The target is a toxin-activating lysine-acyltransferase from Pseudomonadota.

Target sequence: MNQKQLLDLGRISWLWQNSELHKEWQVGAMSRYVLPAVASNQYLIIEHEGTPVAYCSWALFDEQAESEYVVDPASLSPQRWNCGERLWFIDWISPFNPRFTWMLRAELNNRFPGYLARAMRVKKTTDKARIASFSGKGLSREESHALRRQYFADMVEGVQEVQQAGADINVHTISG

Starting nanobody, numbered sequentially along the chain: EVQLVESGGGLVQAGGSLRLSCVASGITIRAFHTAWYRQPPGNERDWVATILSSRLVYADSVKGRFTVSRDNAKNTLYLQMNSLEPEDTATYYCWDLLYYIWGQGTLVTVSS

Predicted complex (target, then binder):
């Protein structure tokens, strides 16, 4: 790792400890969810007055990697982070001011025009995963709707294949 | 070193056509991570089109008139522009999403 990458790990670690969600995670989780993003330059840090205030990382999955990630996010390996065109936000930290969340969204929208991005959210109160979708700049309402339907159908099929291979997952936790 | 070089710009009359090229070196152009942008004189940079492996996405202002393509053997991205209008006058850039780099640009001027 070079000096810039090490500095950015420090910035990301600082944001992790300021996040109610992430501060309970083991440091070892960074090897799965942070280091591959830094190594592949698939992340963005927003700074305000010299301080890191927001962070997002993303993966670009093929169909198989997407299905494996939906079934078990802990299965994500370094080789899967850039193997296709299906954009997923893997980590998202904006613990301070809602305007920093808006700045992060604006930068990502400029970076990923024409993409339909997704992210997995797990609610502690229900222990169920929900998939949120984000239409990129340049997708019409019709194009976005068609792509949402296509991606949802692909995901249901892929999850069923993983479940037949011995993984037990409730299909009701997948929403498009 | 990673570099993108655009070419094919010039002066053309309204209704005319031009074909722009973007040659990459130091990286392999892959369709799902490259795009065309343009910057009209005195204005902000506007997105034109994105090439993905399974689909092509165009800005509304260019749909039906512009076509993107690539030649992997030549490591080259193309923008075919038809039915050009004066509003298409801009410096055209290719852009790589993963390396976050721009080419130097090629100027297209559409006269009325």
């Amino acid at each position: 790792m070079n000096q810039k990458q090490l500095l950015d790990l420090g910035r990301i670690s600082w944001l992790w400890q300021n996040s109610e969600l992430h501060k309970e995670w083991q440091v070892g989780a960074m090897s799965r969810y942070v280091l591959p993003a830094v190594a592949s330059n698939q992340y963005l840090i927003i700074e305000h007055e010299g301080t890191p205030v927001a962070y997002c990382s993303w993966a670009l999955f093929d169909e198989q990697a997407e299905s494996e990630y939906v079934v078990d996010p802990a299965s994500l390996s370094p080789q899967r982070w850039n193997c296709g065109e299906r954009l997923w936000f893997i980590d998202w930290i904006s613990p301070f001011n809602p305007r920093f969340t808006w700045m992060l969204r604006a930068e990502l929208n400029n970076r990923f025009p024409g993409y339909l991005a997704r992210a997995m959210r797990v609610k502690k109160t229900t222990d169920k995963a929900r998939i949120a979708s984000f239409s990129g700049k340049g997708l019409s309402r019709e194009e976005s709707h068609a792509l949402r339907r296509q991606y949802f159908a692909d995901m249901v099929e892929g999850v069923q294949e993983v479940q037949q291979a011995g993984a037990d997952i409730n299909v009701h936790t997948i929403s498009g | 070193e990673v570099q993108l070089v655009e070419s094919g710009g010039g002066l053309v009359q309204a209704g005319g056509s031009l074909r722009l090229s973007c040659v990459a070196s130091g990286i392999t152009i892959r369709a799902f991570h490259t795009a065309w942008y343009r910057q009209p004189p005195g204005n902000e940079r506007d997105w034109v089109a994105t090439i993905l492996s399974s689909r092509l996405v165009y800005a509304d202002s260019v749909k039906g008139r512009f076509t993107v393509s690539r030649d992997n053997a030549k490591n080259t991205l193309y923008l075919q522009m038809n039915s050009l209008e004066p509003e298409d006058t801009a410096t055209y850039y290719c852009w790589d999403l993963l390396y976050y780099i721009w080419g130097q640009g090629t100027l297209v001027t559409v006269s009325s």

All structures and outcomes here are predicted by computation, and none has been checked by experiment.

The first variant makes the edits S53R, V57Q, L97F and Y100H to the starting nanobody, our reference. In CDR2, S53 hydrogen-bonds to target E85 and V57 rests on target G114. In CDR3, L97 lies against target F112 and Y115, and Y100 against target R111. The combination is predicted to be strongly deleterious. No reliable binding pose emerges, so the loss cannot be traced to any one edit.

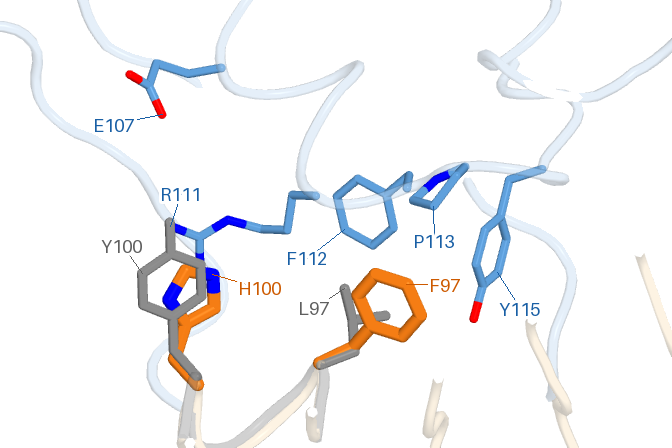
Y100H and L97F overlaid on the reference pose near target R111, F112 and Y115, with old side chains gray, new ones orange and target residues blue. These views use one predicted model apiece and draw its polar contacts as dashes; only those that persist from model to model count as bonds in the text.

The next variant combines H33M, V57Q, Y58T and L97E. H33, in CDR1, contacts target L60 and hydrogen-bonds to target N82, while binder Y58 only grazes target G138. This variant is predicted to bind much worse, and its placement is uncertain. Putting a carboxylate against the aromatic rings of target F112 and Y115 could be costly, as could losing the polar histidine.

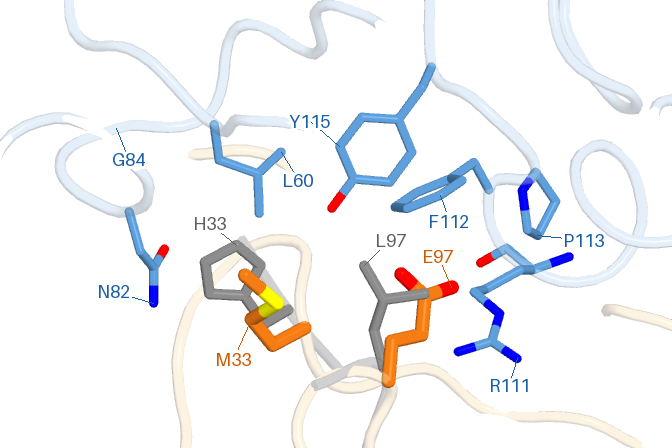
H33M and L97E overlaid on the reference pose, with target L60, N82, F112 and Y115.

H33V alone replaces the imidazole that reaches target L60 and N82 with a short, branched hydrocarbon. The predicted effect is strongly deleterious, and the model settles on no clear pose. This time the loss belongs to position 33, which probably needs more reach than valine has, a hydrogen-bonding group, or both.

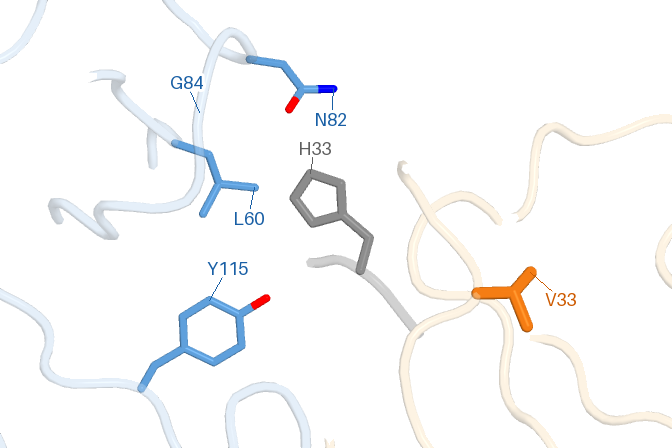
H33V overlaid on the reference pose beside target L60, N82, G84 and Y115.

Now take A31N, S53I, L97V and Y100D together. A31, in CDR1, has no lasting contact, S53 bonds to target E85 through both backbone and side chain, and L97 and Y100 lie against the target's F112/Y115 pair and R111, respectively. The set is predicted to be beneficial and becomes the reference.

N31 brushes target N82. I53 keeps the backbone bond to target E85 and lies against that residue and G84. V97 contacts target R111 and F112 and makes a backbone bond to R111, with which D100 forms a salt bridge. The unedited binder L98 also gains contacts with target N41 and Q42. Charge pairing and added packing may both help, but their shares cannot be separated.

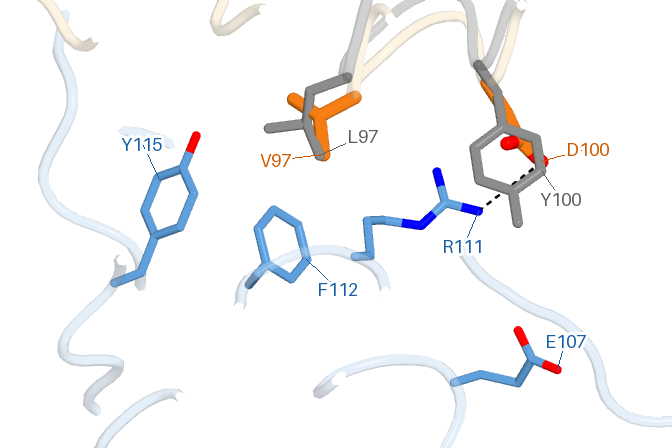
L97V and Y100D with target E107, R111, F112 and Y115.

T28S, H33Q and V97I come next. T28, in CDR1, makes no steady contact, and V97 sits against target R111 and F112. In the current reference, H33 touches target L60 and E85 and hydrogen-bonds to the target's G84 backbone and Y115. The edits are predicted to be neutral overall, so the reference stays. Q33 preserves the histidine's hydrogen bonds, suggesting that an amide can do the same job. I97 lies against target F112 and Y115 without the bond to R111, and binder L98 loses its hold on target N41 and Q42.

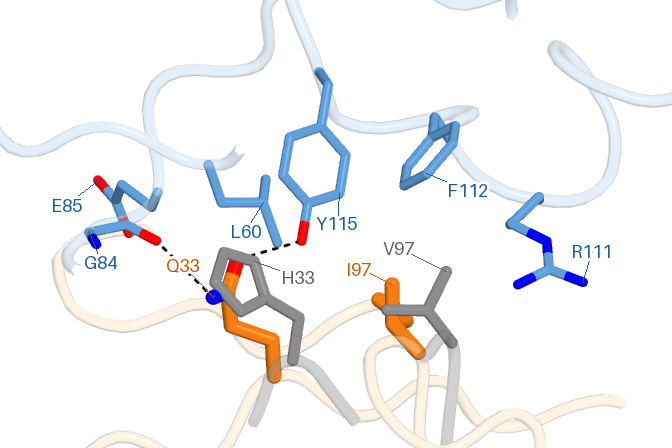
H33Q and V97I among target G84, E85, R111, F112 and Y115.

Another variant pairs H33Q with S54T and L98V. H33 has the contacts just described, S54 in CDR2 hydrogen-bonds to target E85, and L98 in CDR3 bonds to target N41 while touching Q42 and L60. The variant is predicted to bind better, and all three edits are carried forward.

Q33 again bonds to target G84 and Y115, and it also lies against the tyrosine. T54 keeps the serine's bonds and adds packing on target E85, plausibly because threonine retains the hydroxyl while adding a methyl group. V98 makes only glancing contacts, so the leucine's interactions appear dispensable here. No edit can be credited individually.

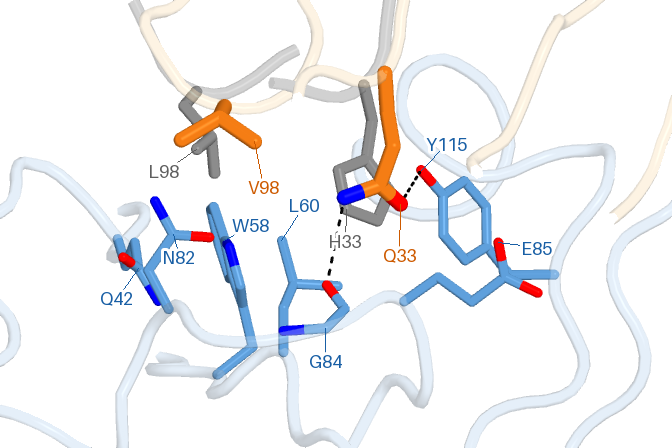
H33Q and L98V with target Q42, L60, N82, G84, E85 and Y115.

L52V shortens a CDR2 side chain that rests on target Y115. This single edit is predicted to be strongly deleterious. V52 still touches target Y115 and also meets E85, so the contacts alone do not explain the loss. Branching closer to the backbone may fit the ring less well or disturb the loop.

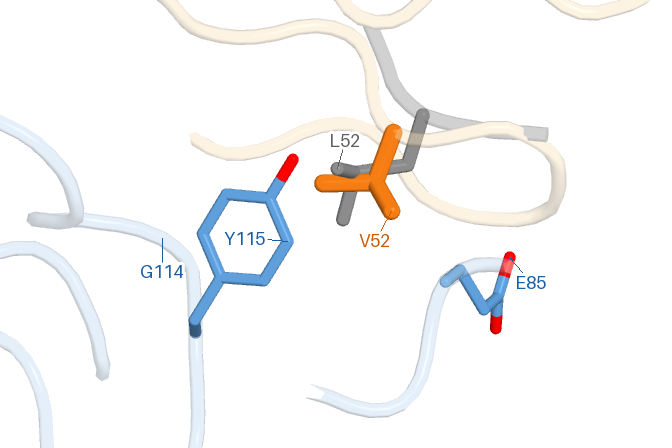
L52V beside target E85, G114 and Y115.

T54N, R55M and V57N all fall in CDR2. T54 bonds to target E85, R55 bonds to the backbone of target G114 and lies along the helical L147, and V57 covers G114. Predicted binding is far worse, with no dependable pose. Methionine lacks arginine's hydrogen-bonding head, and the asparagines replace a hydroxyl-bearing and a nonpolar side chain, so several interactions may be lost together.

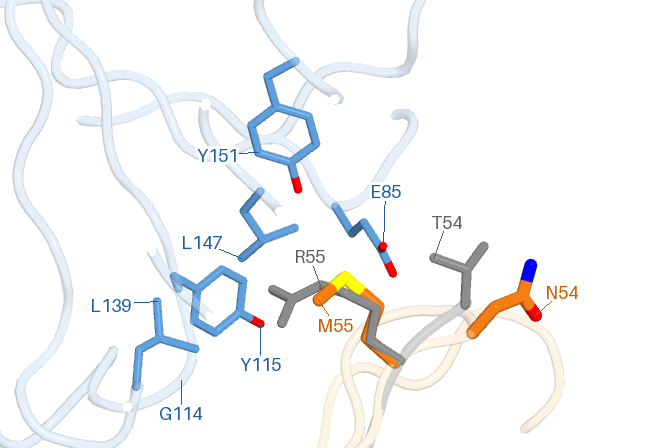
R55M and T54N overlaid on the reference pose near target E85, G114 and L147.

Consider T50V, L52Y, T54I and D100Y. In CDR2, T50 now just skims target Y115, L52 rests on it and T54 bonds to target E85, while D100 pairs with target R111. Together the edits are predicted to be highly deleterious, and the complex is not modelled with confidence. Crowding by the tyrosine at 52 and loss of the hydroxyl at 54 are both possible causes.

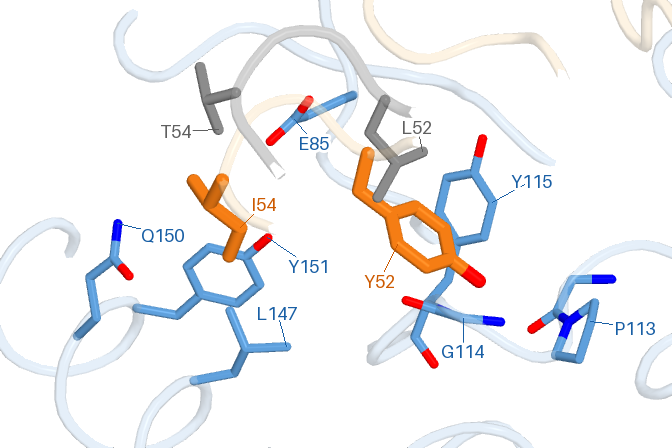
L52Y and T54I overlaid on the reference pose near target E85, G114 and Y115.

The following variant carries L52G, V57A, V97I and D100R. L52 and V57 cover target Y115 and G114, V97 contacts target F112 and Y115 and bonds to R111, and D100 makes its salt bridge. The prediction is for much worse binding, again without a trustworthy pose. Glycine and alanine remove nonpolar surface from CDR2, and an arginine at 100 would probably face the like charge of target R111.

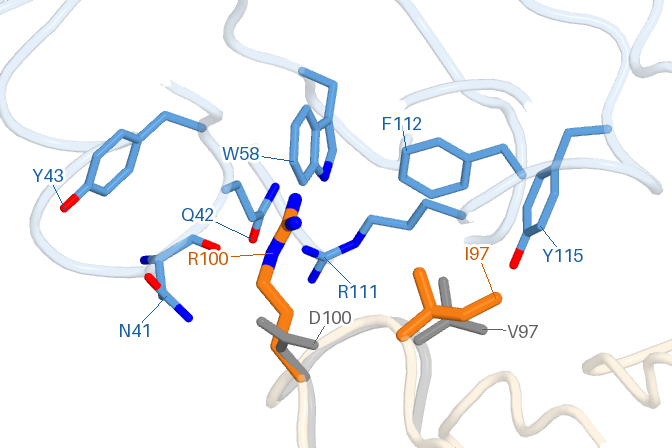
V97I and D100R overlaid on the reference pose with target W58, R111, F112 and Y115.

Q33Y, L52Y and V98Y introduce tyrosines where Q33 bonds to target G84 and Y115, L52 rests on Y115, and V98 lightly touches target residues including L60 and N82. A strongly deleterious effect is predicted. With no convincing pose to inspect, we can only suspect that so much aromatic bulk does not fit.

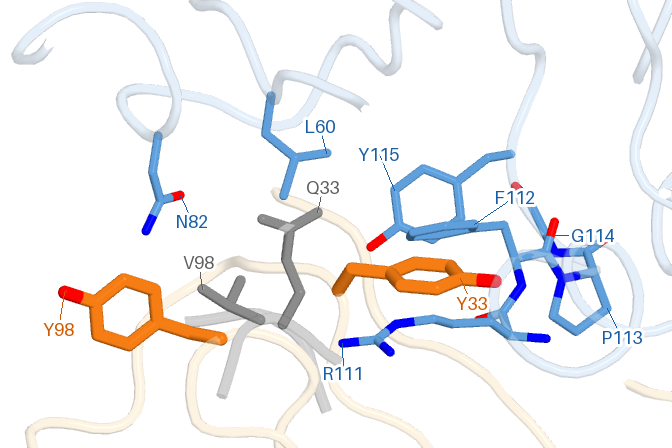
Q33Y and V98Y overlaid on the reference pose near target L60, N82 and Y115.

I53V, T54I and V97I each swap one beta-branched residue for another. I53 lies against target G84 and E85, T54 bonds to E85, and V97 sits at target R111, F112 and Y115. This variant is predicted to bind far worse. I97 keeps the valine's contacts, but V53 no longer reaches target G84, and I54 loses the side-chain bond to target E85. Both backbone bonds to E85 survive, which points tentatively to the CDR2 side chains.

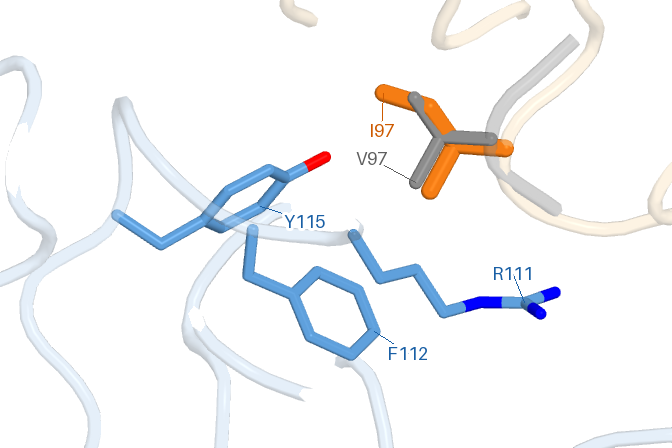
V97I against target R111, F112 and Y115.

R55Y changes only the arginine that bonds to the target's G114 backbone and lies along L147. The edit is predicted to be highly deleterious and leaves the pose unresolved. Arginine's flexible chain can lie on a leucine while its tip donates a hydrogen bond, a combination that a rigid ring probably cannot reproduce here.

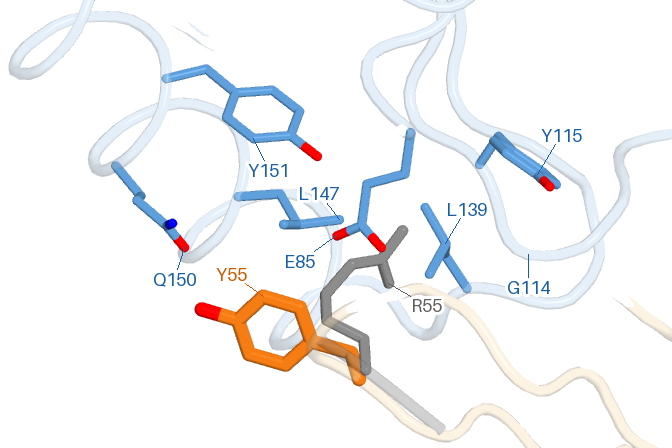
R55Y overlaid on the reference pose with target G114, L139, L147 and Y151.

I29V trims a CDR1 residue that has no persistent contact with the target. It is predicted to be neutral and is not kept. V29 makes no steady contact either, which likely explains why the missing methyl group matters so little.

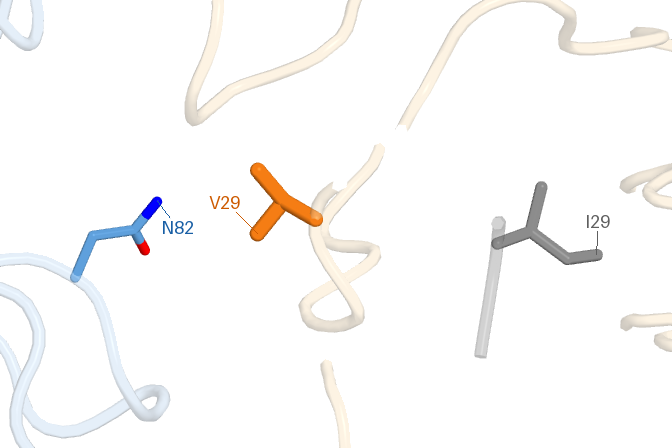
I29V near target N82, with the reference binder overlaid on the variant's pose.

Next are Q33I, T50L, W95Y and D100Y. Q33 bonds to target G84 and Y115, T50 skims Y115, and W95 and D100 in CDR3 both contact target R111. The set is predicted to bind much worse. L50 gains packing on target G114 and Y115, but I33 only touches target E85, Y95 loses contact, and Y100 meets target R111 without a salt bridge. The extra nonpolar contact apparently fails to repay these losses, and the lost bonds at 33 are a suspect, given H33V.

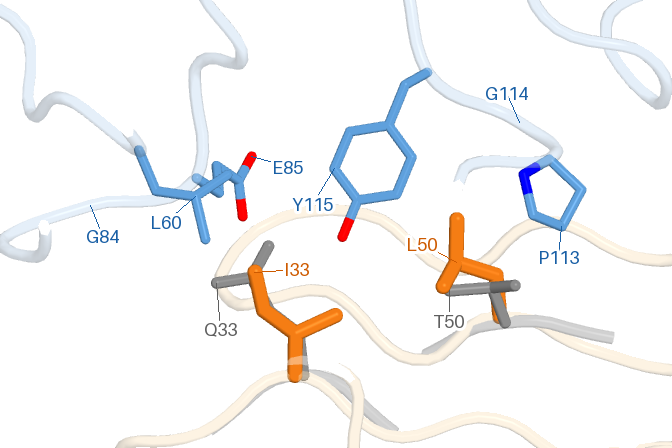
Q33I and T50L with target G84, E85, G114 and Y115.

Q33D puts a shorter, charged side chain in place of the amide that bonds to target G84 and Y115 and lies against E85. The edit is predicted to be strongly deleterious. D33 keeps the bond to target Y115 but loses the one to G84, and its carboxylate sits close to that of target E85. Repulsion and the missing bond probably outweigh a new contact between binder V98 and target N82. Polarity alone seems insufficient at this position.

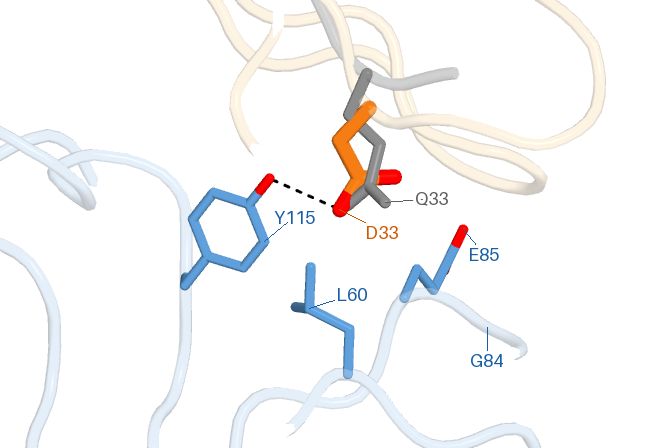
Q33D among target L60, G84, E85 and Y115.

D100Q replaces the aspartate that forms a salt bridge with target R111 by a longer, uncharged amide. It is predicted to be beneficial and becomes the reference. Q100 hydrogen-bonds to target R111 and reaches target W58, although binder W95 loses its contact with R111. The extra reach may be what helps, and a negative charge is evidently not required.

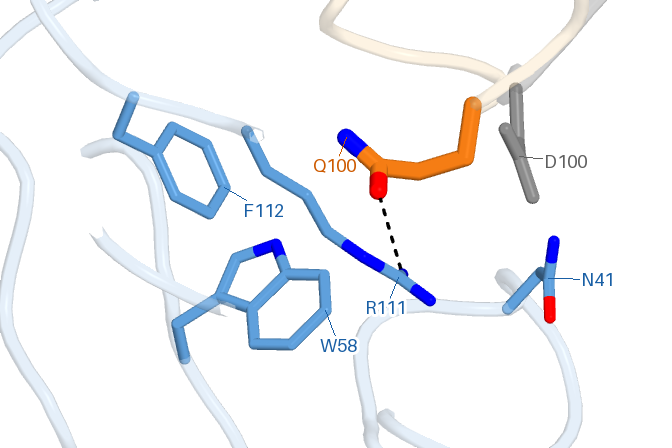
D100Q with target N41, W58, R111 and F112.

This last reference is the best design overall. It carries A31N, H33Q, S53I, S54T, L97V, L98V and Y100Q, has a confidently modelled interface, and is predicted to bind far better than the starting nanobody.

Final sequence: EVQLVESGGGLVQAGGSLRLSCVASGITIRNFQTAWYRQPPGNERDWVATILITRLVYADSVKGRFTVSRDNAKNTLYLQMNSLEPEDTATYYCWDVVYQIWGQGTLVTVSS

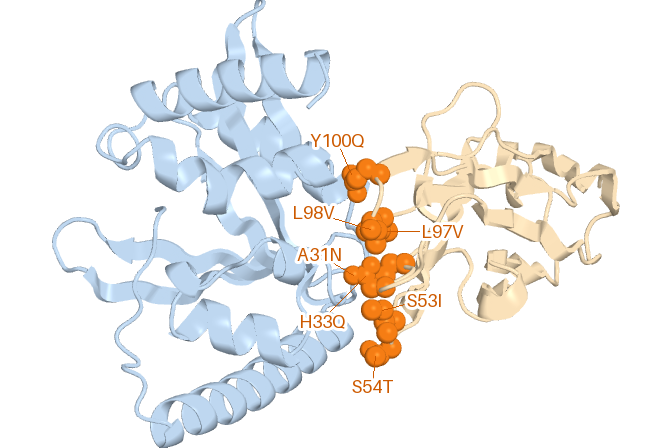
The final complex, with the target pale blue, the binder pale orange and side chains that differ from the start as orange spheres.

The predictions favor a binder that grips the target's G84/E85 segment and its stretch from R111 to Y115. At binder position 33 they favor an uncharged hydrogen-bonding side chain, glutamine or histidine, that reaches target G84 and Y115. Leucine at 52 suits target Y115, and arginine at 55 bridges target G114 and L147. Glutamine at 100 is preferred to aspartate, engaging both target R111 and W58.

With less certainty, because they were only changed in groups, the predictions also favor N31 by target N82 and G84, I53 and a hydroxyl-bearing T54 on target E85, V57 over target G114, and a modest aliphatic residue at 97 against target F112 and Y115. The framework residues Y37 and W47, never edited, add contacts with target N110 and with P113 and G138, respectively.

The clearest things to avoid are valine or aspartate at 33, valine at 52 and tyrosine at 55, each predicted to be very costly on its own. Added aromatic bulk near target Y115, loss of the hydroxyl at 54 and a positive charge facing target R111 also appear unfavorable, though only in combined edits.